User: My target is an HPt domain-containing protein from Gilvibacter, possibly a single domain of it: MEQPNLDYLKEISDGQPEVIAQFVGIIKEEFPGEFEQYQQLMKEKDWQHAAAMVHKLKHKISILGLKEGRAVAVTHEDALKGGDYQHSEAFAAVLNKIEVFLKDK

My starting binder is a nanobody: QVQLVESGGGLVQPGGSLRLSCAASGFTISDSYFNWYRQVPGQGLEWVTSITYEGRKIYADSVKGRFTVSRDNPKSTVSLQMNSLKPEDTGVYYCMAIVFEDELSFHWGQGTQVTVSS

Predicted starting complex, target first:
């Protein structure tokens, strides 16, 4: 099973812990609000703005090394633009992995 | 194709200022993170600063308070304002983009020389 990791952040920081910590700090500061906003937009059935939030979350998913999760996000974003929310459960599972991962950092 | 071109390097005296530019093309610039690195003589490649797609900025301790990174998405440019330059800032400065379009990928410019000397 794929799990979030810091491999990309290690690569761009040349392994420097302080730089990695700054990037992780930005993600920790931004992700909870983005996740909450995504959930609210889905509840309101505001598919266009939900897709825009999936787009933002896709970048965090990508930089945390979730390749399969990114594919889910791409599919979900595209589907939401057409009002199709069938991938919402799979996408939420990806976000929950990130939430758990960030709790330990 | 992804292209990054740095410019604005040169020779400057200690205490002086330079402004570097990175012209970007071939990808969705507004979705990308941008980074500046430098190759300092006698040292390895050193991370200098990063700016996220939403404009959050982070800096190496050695440049905090002296350097400012910025982005201008409509002009497809990222800039590095370097003030209070020191001889130890001498090096080749590289722009690097993290591109999220198909797969996450890293792209580098060719670099611009900054020389801080009396």
């Amino acid at each position: 099973m794929e799990q979030p990791n810091l491999d990309y952040l290690k690569e761009i920081s040349d392994g420097q812990p302080e730089v990695i910590a700054q990037f992780v700090g930005i993600i920790k500061e931004e992700f909870p609000g983005e996740f909450e906003q995504y959930q609210q937009l889905m509840k309101e059935k505001d598919w266009q703005h939900a897709a825009a939030m999936v787009h933002k979350l896709k970048h965090k998913i990508s930089i945390l090394g979730l390749k399969e999760g990114r594919a889910v996000a791409v599919t979900h974003e595209d589907a939401l633009k057409g009002g199709d929310y069938q991938h919402s459960e799979a996408f939420a599972a990806v976000l929950n992995k990130i939430e758990v991962f960030l709790k330990d950092k | 194709q992804v292209q990054l071109v740095e410019s604005g390097g040169g020779l400057v005296q200690p205490g002086g200022s330079l402004r570097l530019s990175c012209a970007a093309s071939g990808f969705t610039i507004s979705d990308s993170y941008f980074n500046w690195y430098r190759q300092v003589p006698g040292q390895g490649l050193e991370w200098v600063t990063s700016i996220t797609y939403e404009g959050r900025k982070i800096y190496a301790d050695s440049v905090k308070g002296r350097f400012t990174v910025s982005r201008d998405n409509p002009k497809s440019t990222v800039s590095l304002q370097m003030n209070s330059l020191k001889p130890e800032d001498t090096g080749v400065y590289y722009c690097m983009a993290i591109v999220f379009e198909d797969e996450l990928s890293f792209h580098w410019g060719q670099g611009t020389q900054v020389t801080v000397s009396s």

How does it sit?

Expert: Every structure and outcome here is predicted, not measured. Numbering runs sequentially along each chain, without an antibody scheme.

The nanobody lies across a mostly helical surface. CDR1 reaches target H55 and H59 through D31, and target F23 and I63 through Y33. CDR2 covers target Q22, F23 and I26, with binder R56 forming salt bridges to E29 and E30. CDR3 rests on target Y8, I12, S62 and I63 and hydrogen-bonds to R70. Framework residues Y37 and W47 meet target I12 and V19.

User: How would D31E change the interaction with the target?

Expert: It is predicted to weaken it. The longer CDR1 side chain keeps the hydrogen bond to target H55 but stops nestling against H55 and H59. The pose shifts, and binder Y37 loses its bond to the target's I12 backbone. The starting design remains the baseline.

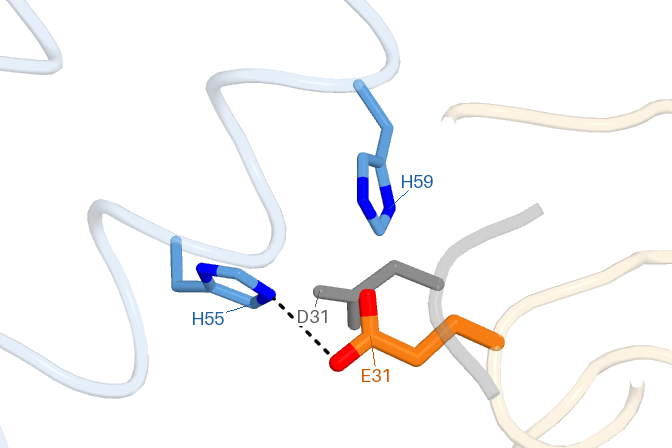
D31E near target H55 and H59, with the old side chain gray, the new one orange and target residues blue. The close-ups each come from a single predicted structure, whose polar contacts are dashed; the text goes by what most predictions agree on, which may be fewer bonds.

User: Does a design with Y33N, R56L and L104R retain more or less affinity than the baseline?

Expert: Far less, by prediction, and the model cannot place it reliably. The mutations remove the ring against target F23 and I63 and the charge paired with E29 and E30, while putting a charge beside Y8 and I63. Any of these could be responsible.

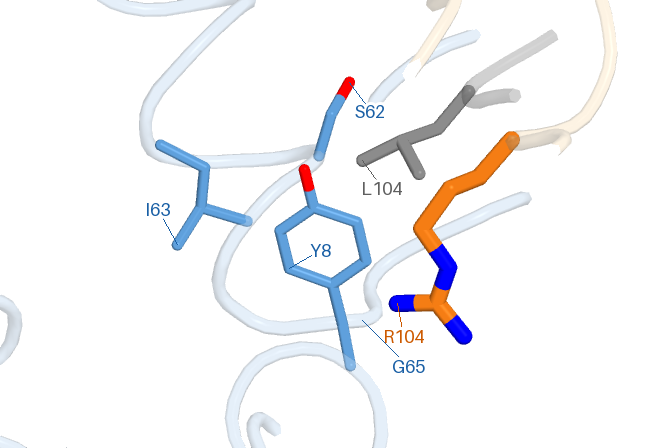
L104R with target Y8, S62, I63 and G65.

User: Is combining I58T, Y59W and D102N favourable or unfavourable for binding?

Expert: Unfavourable, as modelled. Binder I58 covers target Q22, F23 and I26, whereas the smaller, polar threonine only grazes Q22. W59 finds no lasting partner, and N102 keeps the backbone bond to target R70. Lost hydrophobic cover is a plausible cause.

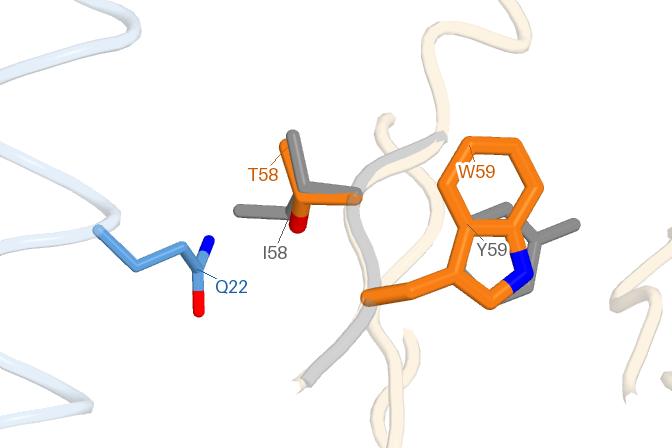
I58T and Y59W near target Q22, with the old binder laid onto the new pose.

User: What happens to binding with Y53E, E54D and F100T?

Expert: It is predicted to fall sharply. In CDR2, E53 loses tyrosine's hydrogen bond to the target's K56 backbone, and D54 still sits near the like-charged target E30. In CDR3, T100 keeps the backbone bond to target R70 but gives up the ring's contact with H59 and S62.

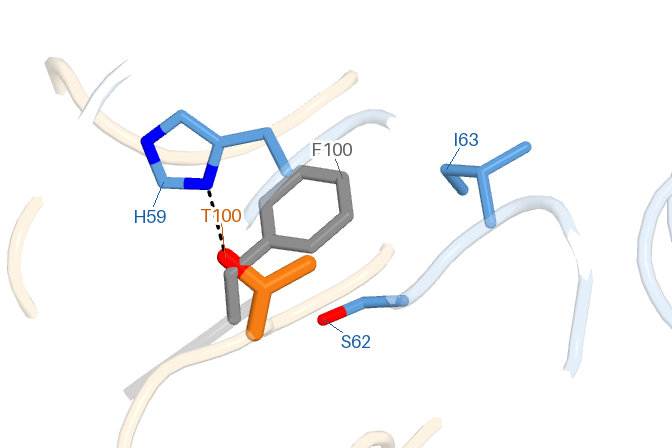
F100T with target H59, S62 and I63.

User: What does S50D do to the strength of the complex?

Expert: The prediction is a weaker complex. Serine sits against target F23, while aspartate hydrogen-bonds to Q22 and touches I26. Binder I58 also loses F23. A charge beside this hydrophobic patch may cost more than the new bond returns.

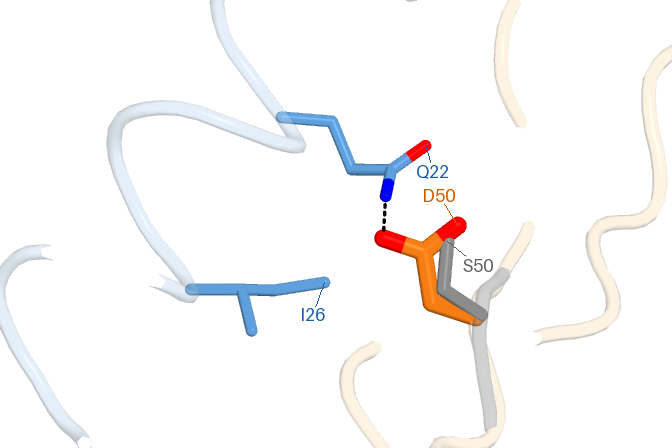
S50D with target Q22 and I26, with the old binder laid onto the new pose.

User: How would I58P, D102Q and L104S change the interaction?

Expert: They are expected to weaken it. Proline abandons target Q22, F23 and I26. S104 trades leucine's nonpolar contact with target Y8, S62 and I63 for hydrogen bonds to Y8 and S62, while Q102 still holds R70. The pose shifts, perhaps because both hydrophobic supports are gone.

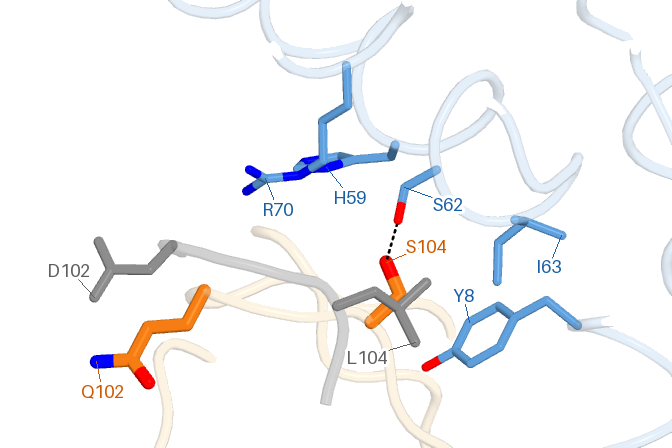
L104S and D102Q with target Y8, H59, S62, I63 and R70.

User: With R56G, I58V and I98N, is affinity higher or lower than the baseline's?

Expert: Predicted affinity is far lower, and no dependable pose emerges. Glycine cannot replace the salt bridges to target E29 and E30, valine offers less bulk for F23 and I26, and asparagine makes a position facing I12 polar. Their effects cannot be separated.

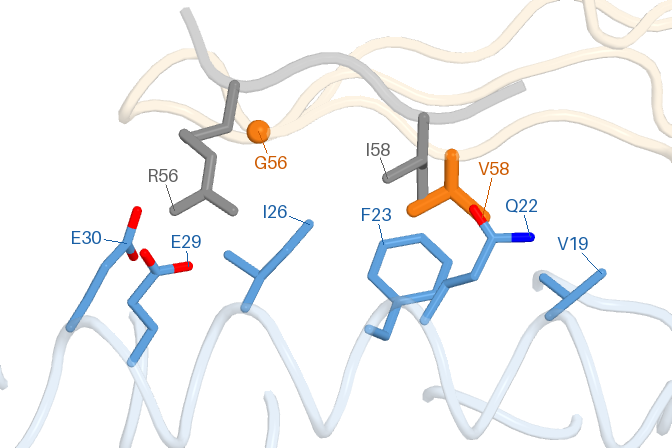
I58V and R56G with target V19, Q22, F23, I26, E29 and E30.

User: Is a design with S50G, F100S and F106Y favourable or unfavourable?

Expert: It is computed to be unfavourable. G50 leaves target F23, and S100 adds a hydrogen bond to R70 but leaves H59 and S62. In CDR3, Y106 bonds to target E11 while losing I12. The polar gains apparently fail to repay the lost packing.

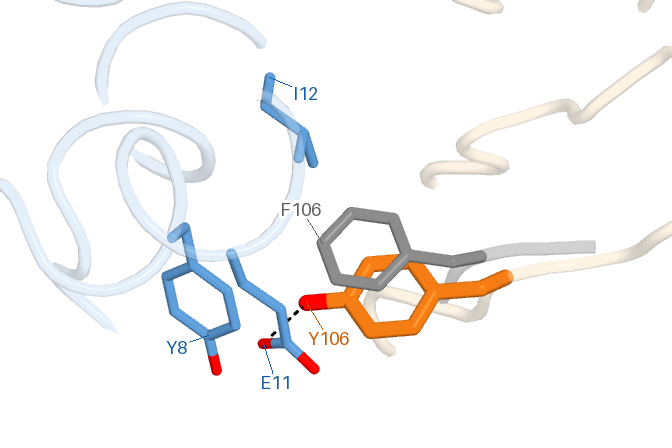
F106Y with target Y8, E11 and I12.

User: What happens to binding with Y53H, R56Y and Y59L?

Expert: It goes down in the prediction. Binder H53 only brushes the target, losing the bond to its K56 backbone. Binder Y56 still covers target I26 but cannot form salt bridges with E29 and E30. L59 gives up a marginal contact with target Q22.

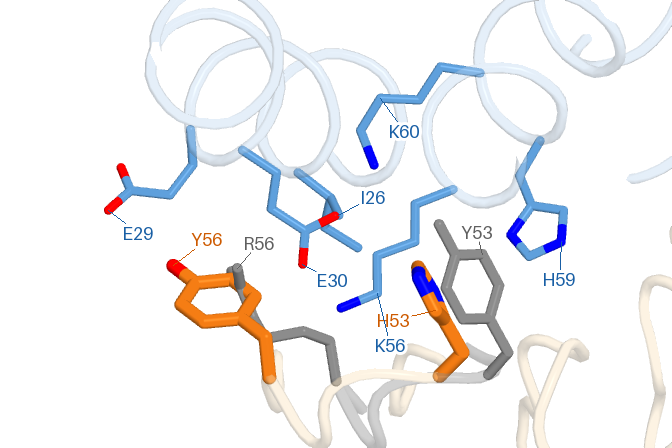
R56Y and Y53H with target I26, E29, E30, K56, H59 and K60.

User: What do D31E, E54R and F106M do to the strength of the complex?

Expert: They are predicted to strengthen it, and this design becomes the baseline. In a shifted pose, E31 hydrogen-bonds to target H55 and H59, and M106 lies against I12, S13 and V19. R54 makes little contact, but replaces an acid near target E30 and E34, at the price of a salt bridge to K56. Relieved repulsion may help, though no mutation can take sole credit. D31E alone is unfavourable in the starting design, so it may depend on its companions or simply be carried along.

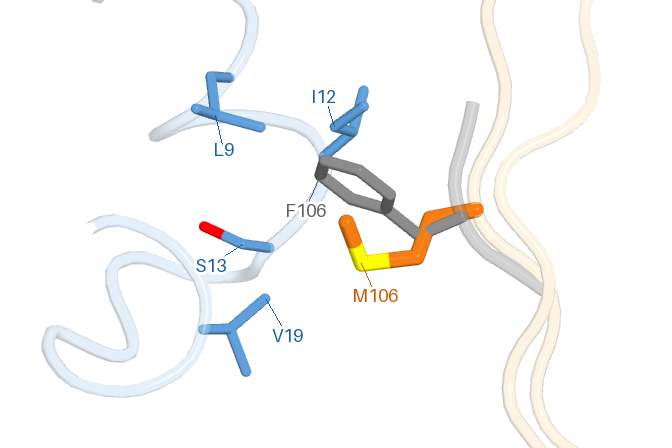
F106M with target L9, I12, S13 and V19, with the old binder laid onto the new pose.

User: How would M106N change the interaction?

Expert: It is predicted to strengthen it greatly, making this the new baseline, with E31, R54 and N106. Asparagine leaves methionine's site around target I12, S13 and V19 to rest against Y8 and hydrogen-bond to it. The pose shifts again: binder Y37 regains the I12 backbone, W47 regains V19, and Y33 moves from F23 to I63. The short amide seems to suit Y8 while letting the framework settle.

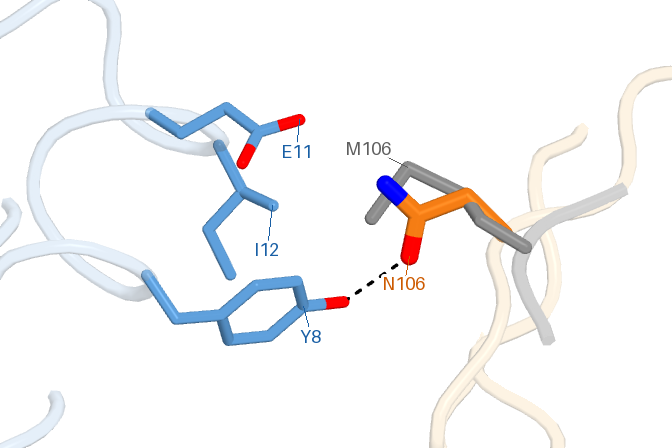
M106N with target Y8, E11 and I12, with the old binder laid onto the new pose.

User: Does a design with E31N, Y33W and N106V hold more or less affinity than that baseline?

Expert: Far less, according to the model. N31 lets go of target H55 and H59, and the bulkier W33 meets F23 instead of I63. Valine cannot make asparagine's side-chain hydrogen bond and only skims target Y8 and I12.

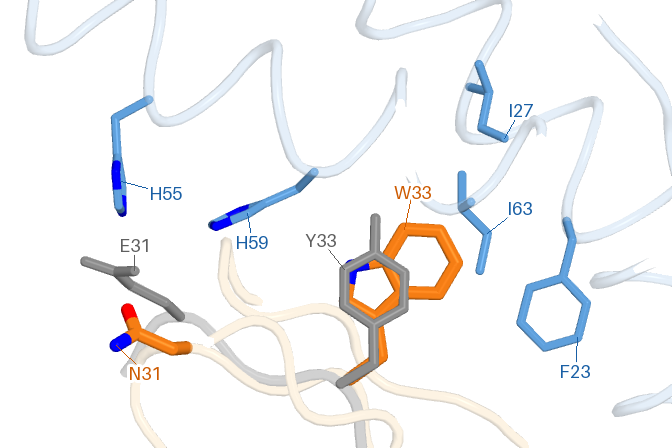
Y33W and E31N with target F23, I27, H55, H59 and I63.

User: Are E31D, I58L and N106Y together favourable or unfavourable?

Expert: Strongly unfavourable, by prediction. D31 and L58 keep their predecessors' partners. Y106 touches target Y8, E11 and I12, but hydrogen-bonds to E11 instead of Y8, and binder Y33 loses I63. The lost Y8 bond may matter, though the contacts hardly explain so large a drop.

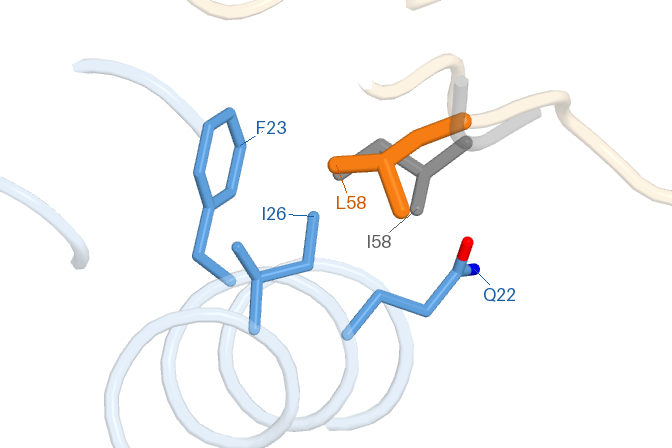
I58L with target Q22, F23 and I26.

User: What happens to binding with F100I?

Expert: It is expected to go down. Isoleucine meets target H59 and I63, just as phenylalanine does, while binder Y53 loses a hydrogen bond to E34. A flat ring may fit this surface better than a branched chain, but the contacts do not settle it.

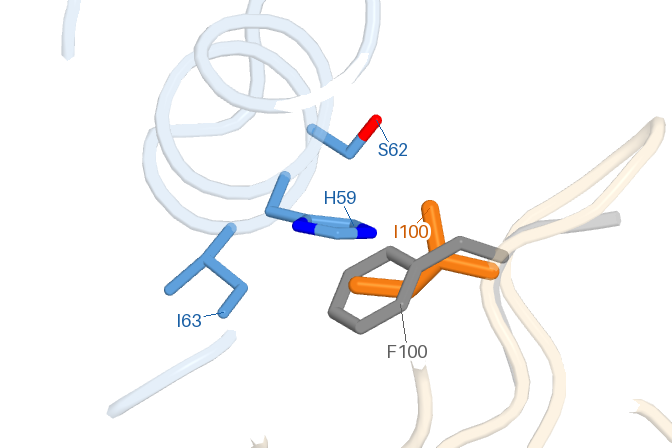
F100I with target H59, S62 and I63.

User: What do Y59F, L104G and N106P do to the strength of the complex?

Expert: They weaken it greatly in the model. Binder F59 loses the backbone bond to target Q22. G104 bonds to Y8 through the backbone but has no side chain to cover Y8, S62 and I63. P106 touches target I12 and gives up asparagine's bond to Y8.

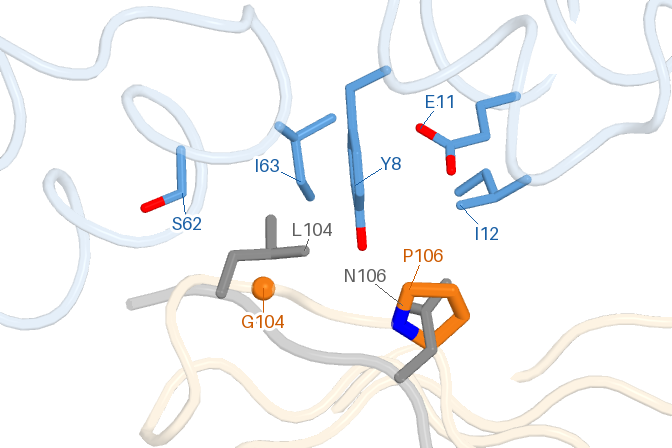
L104G and N106P with target Y8, E11, I12, S62 and I63.

User: How would R56I, M96R and E103G change the interaction?

Expert: They are predicted to weaken it greatly. I56 keeps target I26 but loses the salt bridge to E29. R96 adds a bond to the target's I12 backbone, yet brings a charge to a hydrophobic spot. G103 gains a backbone bond to target R70 as binder D102 loses its own.

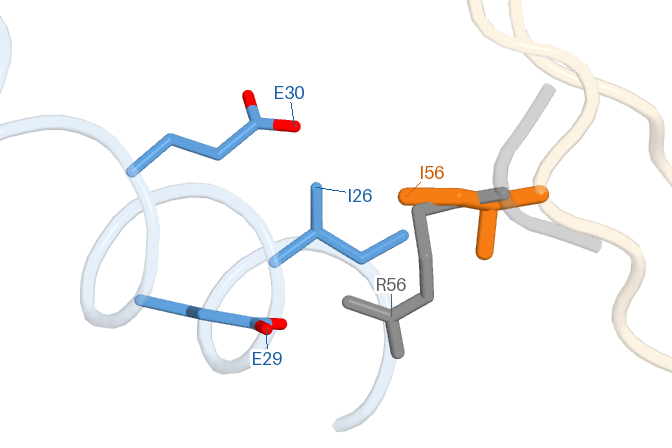
R56I with target I26, E29 and E30.

User: With I58A, S105T and N106M, is affinity higher or lower than the baseline's?

Expert: It is computed to be far lower. Alanine is too short to cover target F23 and I26, and T105 only grazes Y8. M106 returns to target I12 and loses the Y8 bond, undoing a mutation that is favourable by itself.

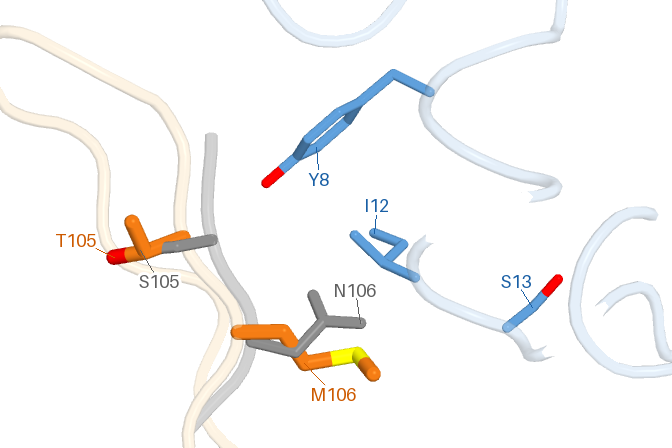
N106M and S105T with target Y8, I12 and S13, with the old binder laid onto the new pose.

User: Is combining Y53D, I98V and S105T favourable or unfavourable?

Expert: Favourable, as predicted, so all three join the baseline. The contacts do not explain why. D53 gives up tyrosine's hydrogen bond to target E34 and sits near the like-charged E30, while binder R54 comes near target K60. V98 keeps isoleucine's contact with target Y8, and T105, like serine, has no consistent partner.

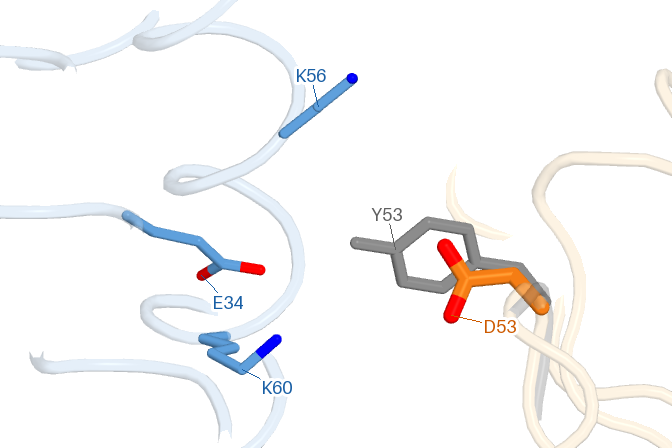
Y53D with target E34, K56 and K60.

User: What happens to binding with Y33K, F100M and N106E?

Expert: It is predicted to drop steeply, with no trustworthy pose, so the baseline stands. The design removes the rings that meet target I63 and H59, and replaces the amide bonded to Y8 with an acid. The new charges may be poorly accommodated there.

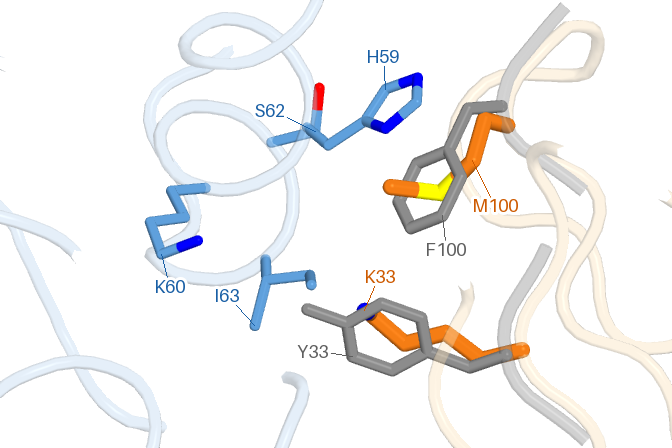
F100M and Y33K with target H59, K60, S62 and I63.

User: Which design is best overall, and what does this target want?

Expert: The best carries D31E, Y53D, E54R, I98V, S105T and F106N. It is predicted to bind far better than the start, with a confidently modelled interface: QVQLVESGGGLVQPGGSLRLSCAASGFTISESYFNWYRQVPGQGLEWVTSITDRGRKIYADSVKGRFTVSRDNPKSTVSLQMNSLKPEDTGVYYCMAVVFEDELTNHWGQGTQVTVSS

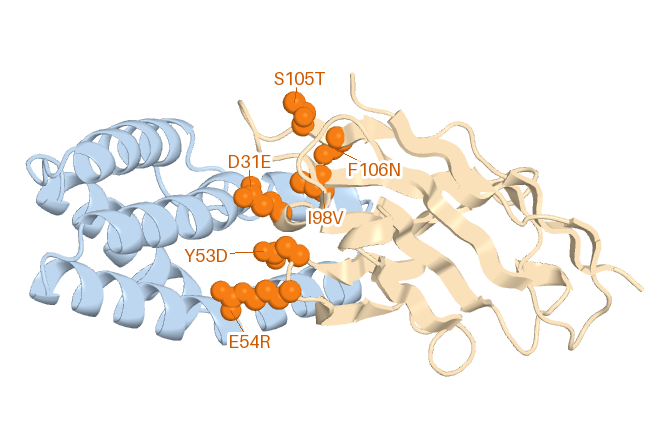
The whole final complex, target pale blue and binder pale orange, with side chains that differ from the start as orange spheres.

The predictions favor hydrophobic cover with well-placed polar contacts. The clearest preferences come from single mutations: binder N106 over methionine beside target Y8, aromatic F100 over isoleucine against H59 and I63, and small, neutral S50 over aspartate beside F23.

Combined mutations give less certain support for keeping binder I58 over target Q22 and F23, L104 against Y8, S62 and I63, and Y33 at I63. Arginine suits the target's acidic stretch: binder R56 pairs with E29 while covering I26, and R54 pairs with E34 in the final design. Binder E31 holds target H55, though its advantage over aspartate is unproven, and framework Y37 and W47 rest on I12 and V19.

The predictions argue against shrinking the hydrophobic anchors, placing charges against nonpolar patches, removing R56, or trading close packing at positions 58, 100 and 104 for extra hydrogen bonds.